# Interface replacements in an antibody Fv against the uS3 KH domain

The target is the KH type-2 domain of small ribosomal subunit protein uS3 from Desulfovibrio desulfuricans.

Target (residues unprefixed): IRAFVKKLLYHAGLSKIEIERAGGKVRLILSTARPGIVIGRKGVEIEKLRNDLRQKFGREFSLEVNEIR

Starting Fv (heavy chain H:, light chain L:, each numbered sequentially): VH: QVQLVQSGAEVKKPGASVKVSCKASGYTFTDYFTHWVRQAPGQGLEWMGYIFSRVDLIKYNEKFRGKATMTSDTSASTAYMELSSLRSDDTAVYYCARSPDIQDPFDYWGQGTTVTVSS VL: DIVMTQSPSTLSASVGDRVTITCKASQDIYKGLAWYQQKPGKAPKLLISDATKLQSGVPSRFSGSGSGTEFTLTISSLQPDDFATYFCQQYERIPWTFGQGTKLEIK

Backbone model:
């Protein structure tokens, strides 16, 4: 999971990826200098990430994006 | 017509929890960001966080992390906020509101839910 | 956090008056500023977005101006319905923050 997310979001300047597991859902916390790139207008980019994760790993994810300065 | 209807007023003792609901109608709930805002008696407004339910994207104002837990039920077009370990200074009106995008103001608001914490 | 400071805190005025409320941001927020009206016991109502854009259904006597760090809300001719508390809000940088409010009272 960590390696896959890191590869997809390399250009967004990820500083930290936190992964929490609870039941059938994985909580993914992304720390980036550029949260707007990760989320995208109207959530388009973050939705693409969630769909890619679901397809690759066959499980549901919840997401949080934090800005690091 | 766009509408956000919140659950009724709550009176709680310190240490208890409360869960406030916010039911959306007249729009596609998963297309909008849902925010929570609190207003203590006689005071201004504080943004608590948002949820974008289409992808379960959640962001907290760090001031409220651990105090507030935001969830949603997309099949019911409903957002929830749970406040834990209630204290008297958690007494406030809690609003839900929506925005079209993350960097937009709040164009529609719920009627507010009064939470009173007293011994 | 970006601090939003409103002035004045309380404003007394009469029907027909022109009033101006100022909002200052502690950092450049470009045009990421909204104005809300709140009446007692009710939720805030969005009046103006992007510093100057009047929302649908809001009377044209309301106008907004400014960019960067200084913003104003102007009501050109007060009506009885305009006596309320007004808040500015920035949405340029999380956490979103509000001004402390300006209470507009009947003189």
């Amino acid at each position: 999971i960590r390696a896959f997310v890191k590869k997809l979001l390399y250009h967004a300047g990820l500083s930290k990826i936190e992964i929490e597991r609870a039941g059938g859902k994985v909580r993914l916390i992304l720390s980036t200098a550029r949260p707007g790139i990760v989320i995208g207008r109207k959530g388009v980019e973050i939705e693409k990430l969630r769909n890619d994760l679901r397809q690759k790993f066959g499980r549901e994810f919840s997401l949080e994006v934090n800005e690091i300065r | 017509q766009v509408q956000l209807v919140q659950s009724g007023a709550e009176v709680k003792k310190p240490g208890a929890s409360v869960k406030v609901s916010c039911k959306a109608s007249g729009y596609t709930f998963t297309d909008y960001f849902t925010h929570w805002v609190r207003q203590a008696p006689g005071q201004g407004l504080e943004w608590m966080g948002y949820i974008f339910s289409r992808v379960d994207l959640i962001k907290y104002n760090e001031k409220f992390r651990g105090k507030a837990t935001m969830t949603s039920d997309t099949s019911a077009s409903t957002a929830y906020m749970e406040l834990s370990s209630l204290r008297s200074d958690d007494t406030a009106v809690y609003y839900c509101a929506r925005s079209p995008d993350i960097q937009d103001p709040f164009d529609y608001w719920g009627q507010g839910t009064t939470v009173t914490v007293s011994s | 956090d970006i601090v939003m400071t409103q002035s004045p805190s309380t404003l007394s005025a009469s029907v027909g008056d022109r009033v101006t409320i100022t909002c200052k941001a502690s950092q450049d927020i470009y045009k990421g500023l909204a104005w809300y009206q709140q009446k007692p016991g009710k939720a805030p109502k969005l009046l103006i977005s992007d510093a100057t854009k009047l929302q649908s259904g809001v009377p044209s006597r309301f106008s907004g101006s400014g960019s960067g760090t200084e913003f104003t809300l102007t009501i050109s001719s007060l009506q009885p319905d305009d006596f309320a508390t007004y808040f500015c809000q920035q949405y340029e940088r999380i956490p979103w923050t509000f001004g402390q409010g300006t209470k507009l009272e009947i003189k």

All structures and outcomes here are computed, and none rests on a binding measurement.

## CDR-H2 against the target helix and strand

Step 1 introduces H:R54H/V55D/L57I, and predicted engagement of the target wanes sharply. In the starting design, which is the baseline, H:R54 forms a salt bridge with target E47 and a backbone hydrogen bond to R50. H:V55 rests against both of these helix residues, while H:L57 contacts I39, I46, L63 and E64. The variant cannot be placed reliably. Removing a positive charge and adding a negative one beside E47 is plausibly unfavorable.

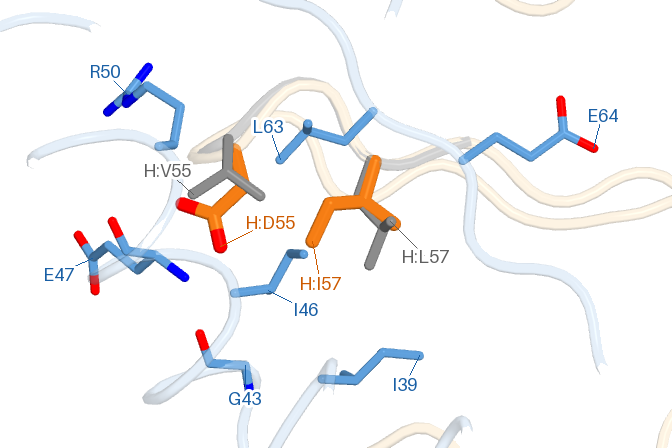
H:L57I and H:V55D overlaid on the baseline pose near target I39, I46, E47 and L63, with old side chains gray, new ones orange and target residues blue. Dashes in these pictures mark polar contacts in a single prediction; the description keeps to bonds found in a majority of the models.

In step 2, once H:R54K/D56F/S99A is in the sequence, predicted affinity is lower. H:K54 keeps the E47 salt bridge but loses the hydrogen bond to R50. H:F56 retains the S62 contact and backbone pairing with L63, but cannot reproduce aspartate's salt bridge to target K25. Neither H:S99 nor H:A99 touches the target consistently. Elsewhere, H:K59 meets E64 and H:D101 leaves R41. The lost polar interactions may account for the decline.

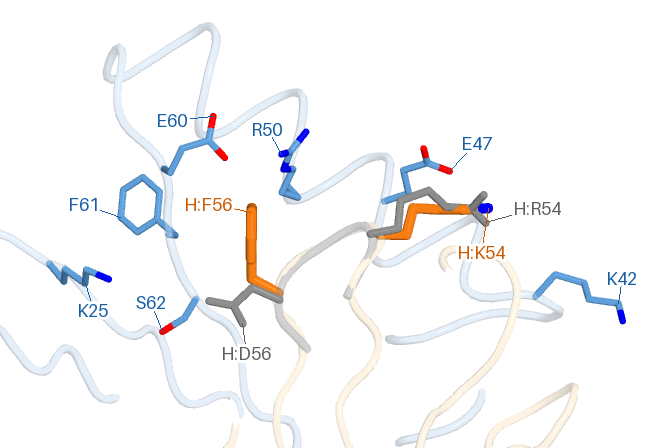
H:D56F and H:R54K with target K25, E47, R50 and S62.

Step 3, H:F52G/R54Q/I102G, registers a large decline from the baseline in computed affinity. Originally H:F52 lies against target G43, H:R54 pairs with E47 and H:I102 grazes I39. No dependable pose emerges for the variant. Glutamine lacks the charge for a salt bridge, and the glycines remove nonpolar surface and may loosen their loops.

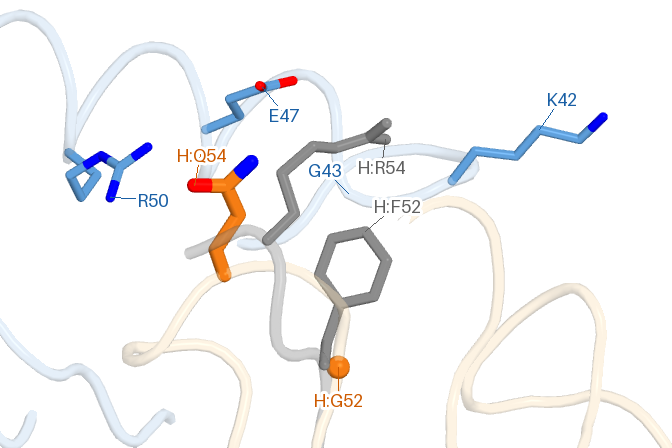
H:R54Q and H:F52G overlaid on the baseline pose near target K42, G43, E47 and R50.

In step 4, modelled engagement by the H:R54K/V55I/D56N variant falls steeply. Lysine preserves the charge that faces target E47, isoleucine enlarges the side chain that meets E47 and R50, and asparagine removes the charge paired with K25. The new contacts are uncertain, and this step alone cannot assign the loss to one replacement.

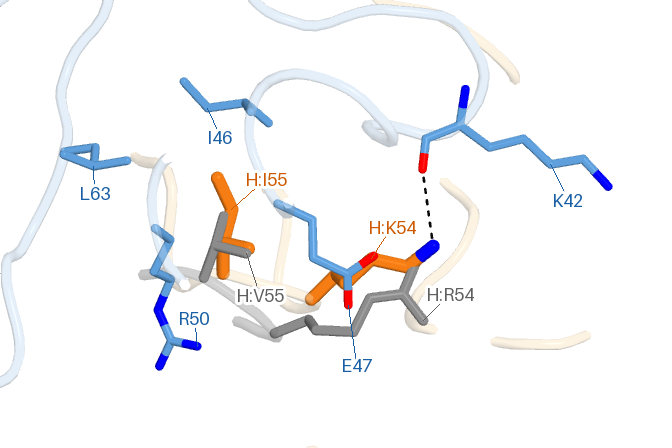
H:V55I and H:R54K with target I46, E47 and R50.

With H:R54K/D56G in place at step 5, affinity is expected to be lower. The pose is unresolved, so it is unclear whether lysine inherits arginine's bridge to target E47. Glycine has no side chain to offer K25 or S62, and may make the segment that pairs with L63 more flexible.

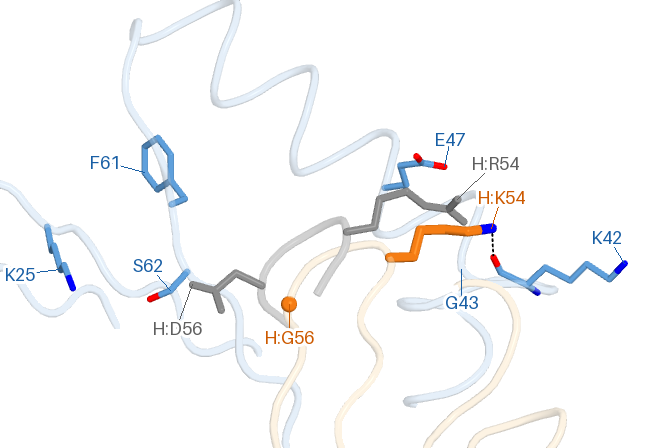
H:R54K and H:D56G with target K25, E47 and S62.

The affinity prediction for step 6, H:R54A/L:R93Q, is far below the baseline. Glutamine removes the positive charge of L:R93 from the vicinity of target R69, whereas alanine gives up the E47 salt bridge. The lost attraction may outweigh any relief from repulsion, although no trustworthy pose is available to support this.

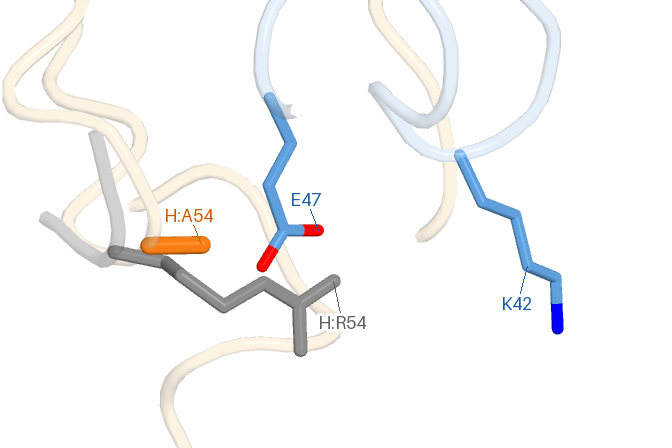
H:R54A with target K42 and E47.

Step 7 makes the single replacement H:D56Q, and predicted engagement weakens. The aspartate that contacts target K25 and S62 becomes a longer, neutral amide. With the variant's placement uncertain, the effects of charge and length cannot be separated.

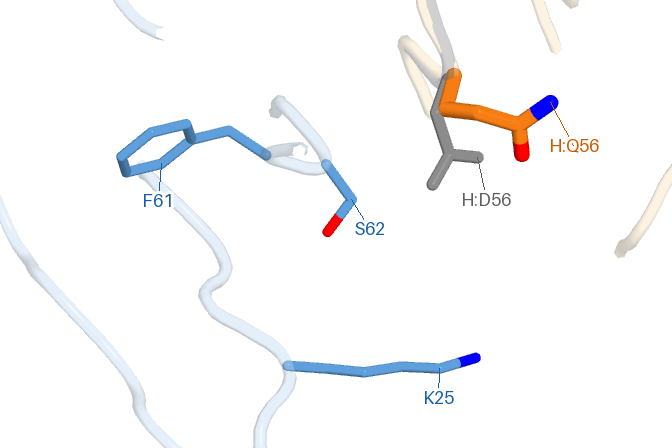
H:D56Q with target K25, F61 and S62.

Once H:V55L is present in step 8, computed affinity is much lower. Valine sits against target E47 and R50, and the leucine variant finds no convincing pose. Both residues are hydrophobic, so the result suggests that there is little room for a longer side chain against the helix.

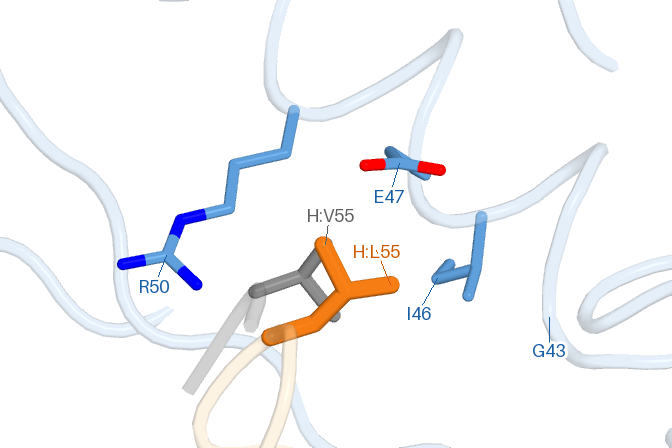
H:V55L with target G43, I46, E47 and R50.

Step 9, H:F52W/V55G/L57G, brings a large predicted decline from the baseline. A bulkier ring replaces the one beside target G43, while the glycines delete side chains that meet E47, R50 and the nonpolar patch of I39, I46 and L63. The new arrangement is undetermined, but uncovering that patch is a likely cost.

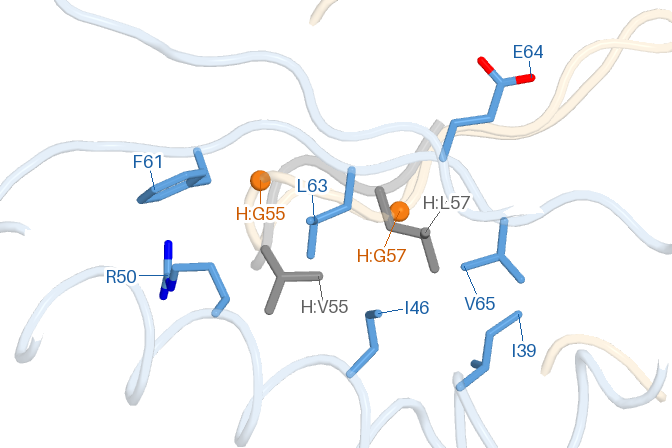
H:L57G and H:V55G overlaid on the baseline pose near target I39, I46, R50 and L63.

In step 10, predicted engagement by the H:R54K/V55A/D56N variant intensifies, and it replaces the starting design as the baseline. H:K54 keeps both the E47 salt bridge and the backbone hydrogen bond to R50. H:A55 contacts I46 and E47 instead of E47 and R50, and H:F52 now reaches I46 as well. H:N56 trades the K25 salt bridge for a hydrogen bond to the F61 backbone, retaining its S62 and L63 contacts.

This variant differs from that of step 4 only by alanine in place of isoleucine at H:55, which isolates the advantage of alanine in this setting. A methyl group may let the loop settle against the helix. The K25 salt bridge is evidently dispensable here.

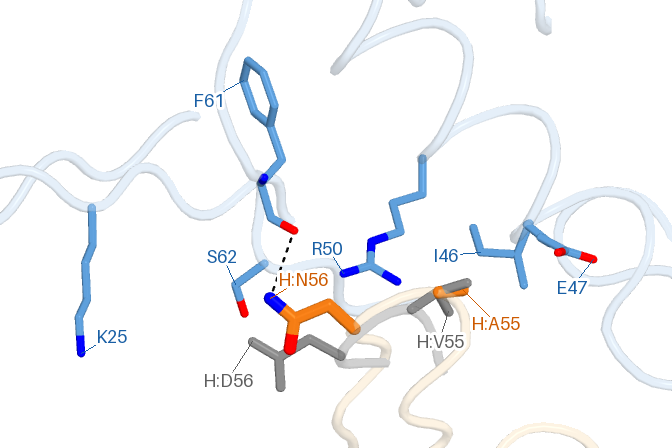
H:D56N and H:V55A with target K25, I46, E47 and F61.

## The light chain and the target's C-terminal end

With H:S99A/L:R93S/L:I94Q added in step 11, predicted affinity is higher, and all three replacements carry forward. L:S93 removes the like-charge approach to target R69 and hydrogen bonds to E67. L:Q94 makes a backbone hydrogen bond to E67, where isoleucine has no stable contact. H:A99, like the serine before it, makes no lasting contact, but H:F33 and H:I102 now rest on I39, and H:L57 extends to V65. Better polar complementarity and fuller nonpolar packing may both contribute, though no replacement is isolated.

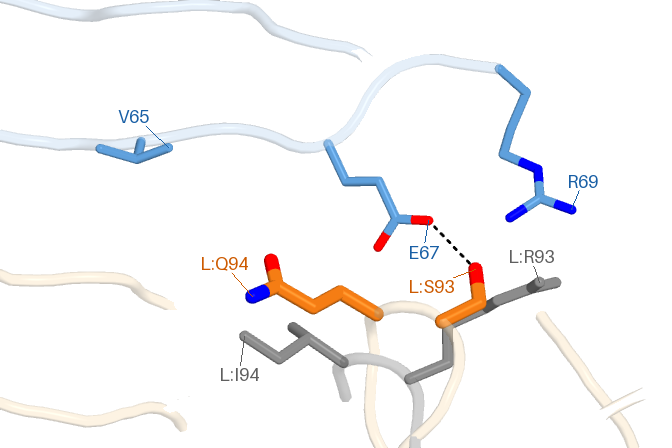
L:R93S and L:I94Q with target V65, E67 and R69.

Step 12, L:Y30K, is a predicted improvement over the baseline and is retained. Neither tyrosine nor lysine at this CDR-L1 position contacts the target steadily. L:S93 gains a hydrogen bond to target R69, which suggests an indirect effect, but the contacts do not explain how it arises.

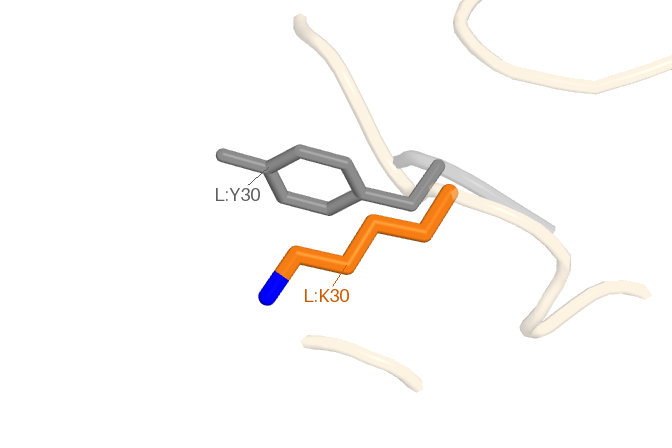
L:Y30K, with no target residue near enough to be drawn.

## CDR-H2 and its neighboring loops

In step 13, modelled engagement by the H:K54R/A55I/I58M variant wanes. H:R54 still pairs with target E47 and now bonds to the K42 backbone, but loses the hydrogen bond to R50. H:I55 adds contact with R50, and H:M58 preserves the backbone pairing with L63. Meanwhile H:F52 and H:L57 both lose I46, and H:L57 also loses V65. As steps 4 and 8 also suggest, bulk at H:55 may hold the loop away from the target.

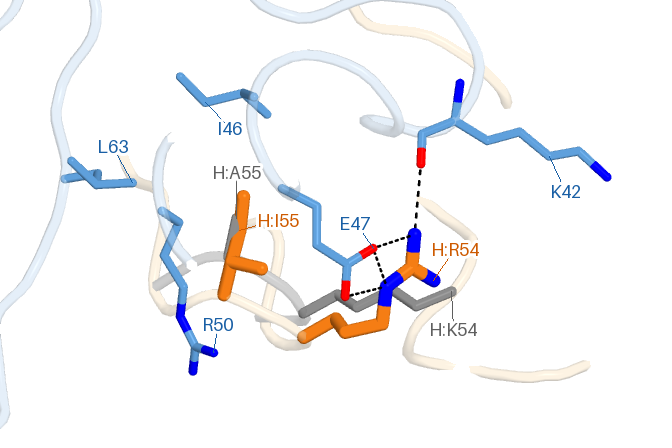
H:A55I and H:K54R with target K42, I46, E47 and R50.

Once H:K54Q/H:N56F/L:S93E enters the sequence in step 14, affinity is expected to be far lower. H:Q54 still touches target E47 and R50 but forms no salt bridge. H:F56 spreads over R50, E60, F61 and S62 at the expense of the hydrogen bond to F61. L:E93 exchanges serine's hydrogen bonds for a salt bridge with R69, and L:Q94 loses its bond to E67, perhaps because the two glutamates repel. The added contacts apparently do not repay these polar losses.

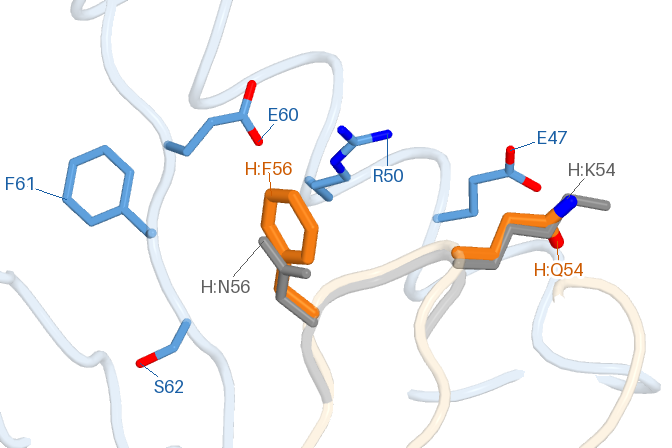
H:N56F and H:K54Q with target E47, R50, E60, F61 and S62.

Step 15, H:F52L/D104S, improves on the baseline in computed affinity, and both replacements are kept. Leucine only brushes target G43 and I46, where phenylalanine lies firmly against them. Neither residue at H:104, in CDR-H3, has a persistent target contact. H:K54 gains a hydrogen bond to the K42 backbone, while H:D101 loses contact with R41. A small adjustment of the loops is possible, but the contacts do not show which replacement helps.

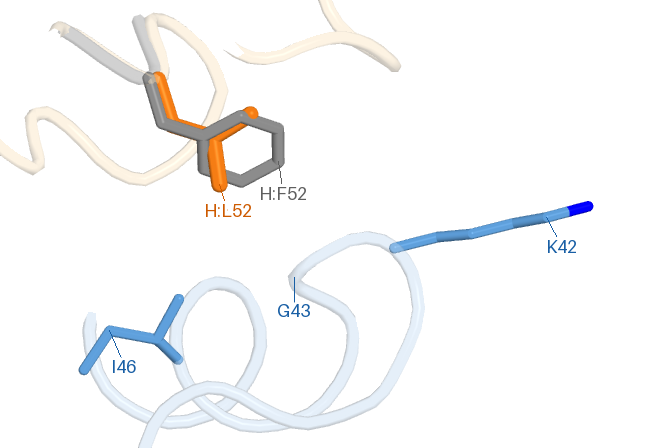
H:F52L with target K42, G43 and I46.

## The interface as a whole

The best design is that of step 15, carrying H:F52L/R54K/V55A/D56N/S99A/D104S and L:Y30K/R93S/I94Q. Its predicted binding is far better than that of the starting Fv, and its interface is modelled with confidence.

Final Fv: VH: QVQLVQSGAEVKKPGASVKVSCKASGYTFTDYFTHWVRQAPGQGLEWMGYILSKANLIKYNEKFRGKATMTSDTSASTAYMELSSLRSDDTAVYYCARAPDIQSPFDYWGQGTTVTVSS VL: DIVMTQSPSTLSASVGDRVTITCKASQDIKKGLAWYQQKPGKAPKLLISDATKLQSGVPSRFSGSGSGTEFTLTISSLQPDDFATYFCQQYESQPWTFGQGTKLEIK

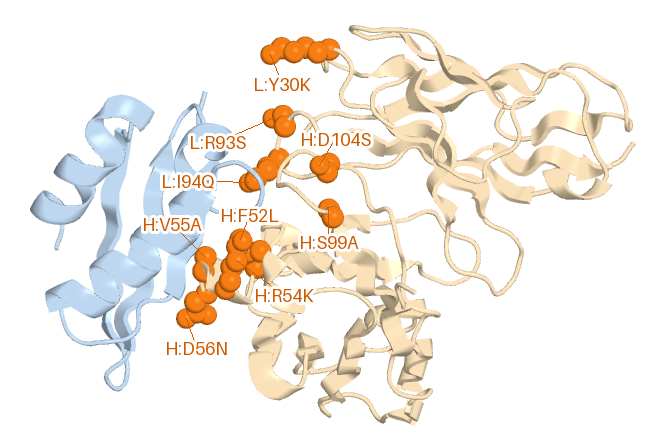
The final complex, with the target pale blue, the binder pale orange and side chains that differ from the start as orange spheres.

The predictions favor an interface centered on CDR-H2, whose backbone pairs with target L63 through H:56 and H:58. Leucine at H:57 covers I39, I46, L63 and V65, with nonpolar support on I39 from H:F33 and H:I102. The preferred neighbors are a positive residue at H:54 opposite E47, alanine at H:55 against the helix and, in that combination, asparagine at H:56 to bond with the F61 backbone. Around this core, H:K59 engages E64 and N66, and H:D101 engages K42, although neither is varied. Neutral polar residues at L:93 and L:94 suit the region of E67 and R69. Lysine at L:30 and the H:F52L/D104S pair are also favored, for less evident reasons.

The predictions disfavor leucine or isoleucine at H:55 and glutamine at H:56. Designs also fare worse with no positive charge at H:54, aspartate at H:55, phenylalanine at H:56, glutamate at L:93 or glycine at the CDR-H2 contact positions tried, although that evidence comes only from combined replacements.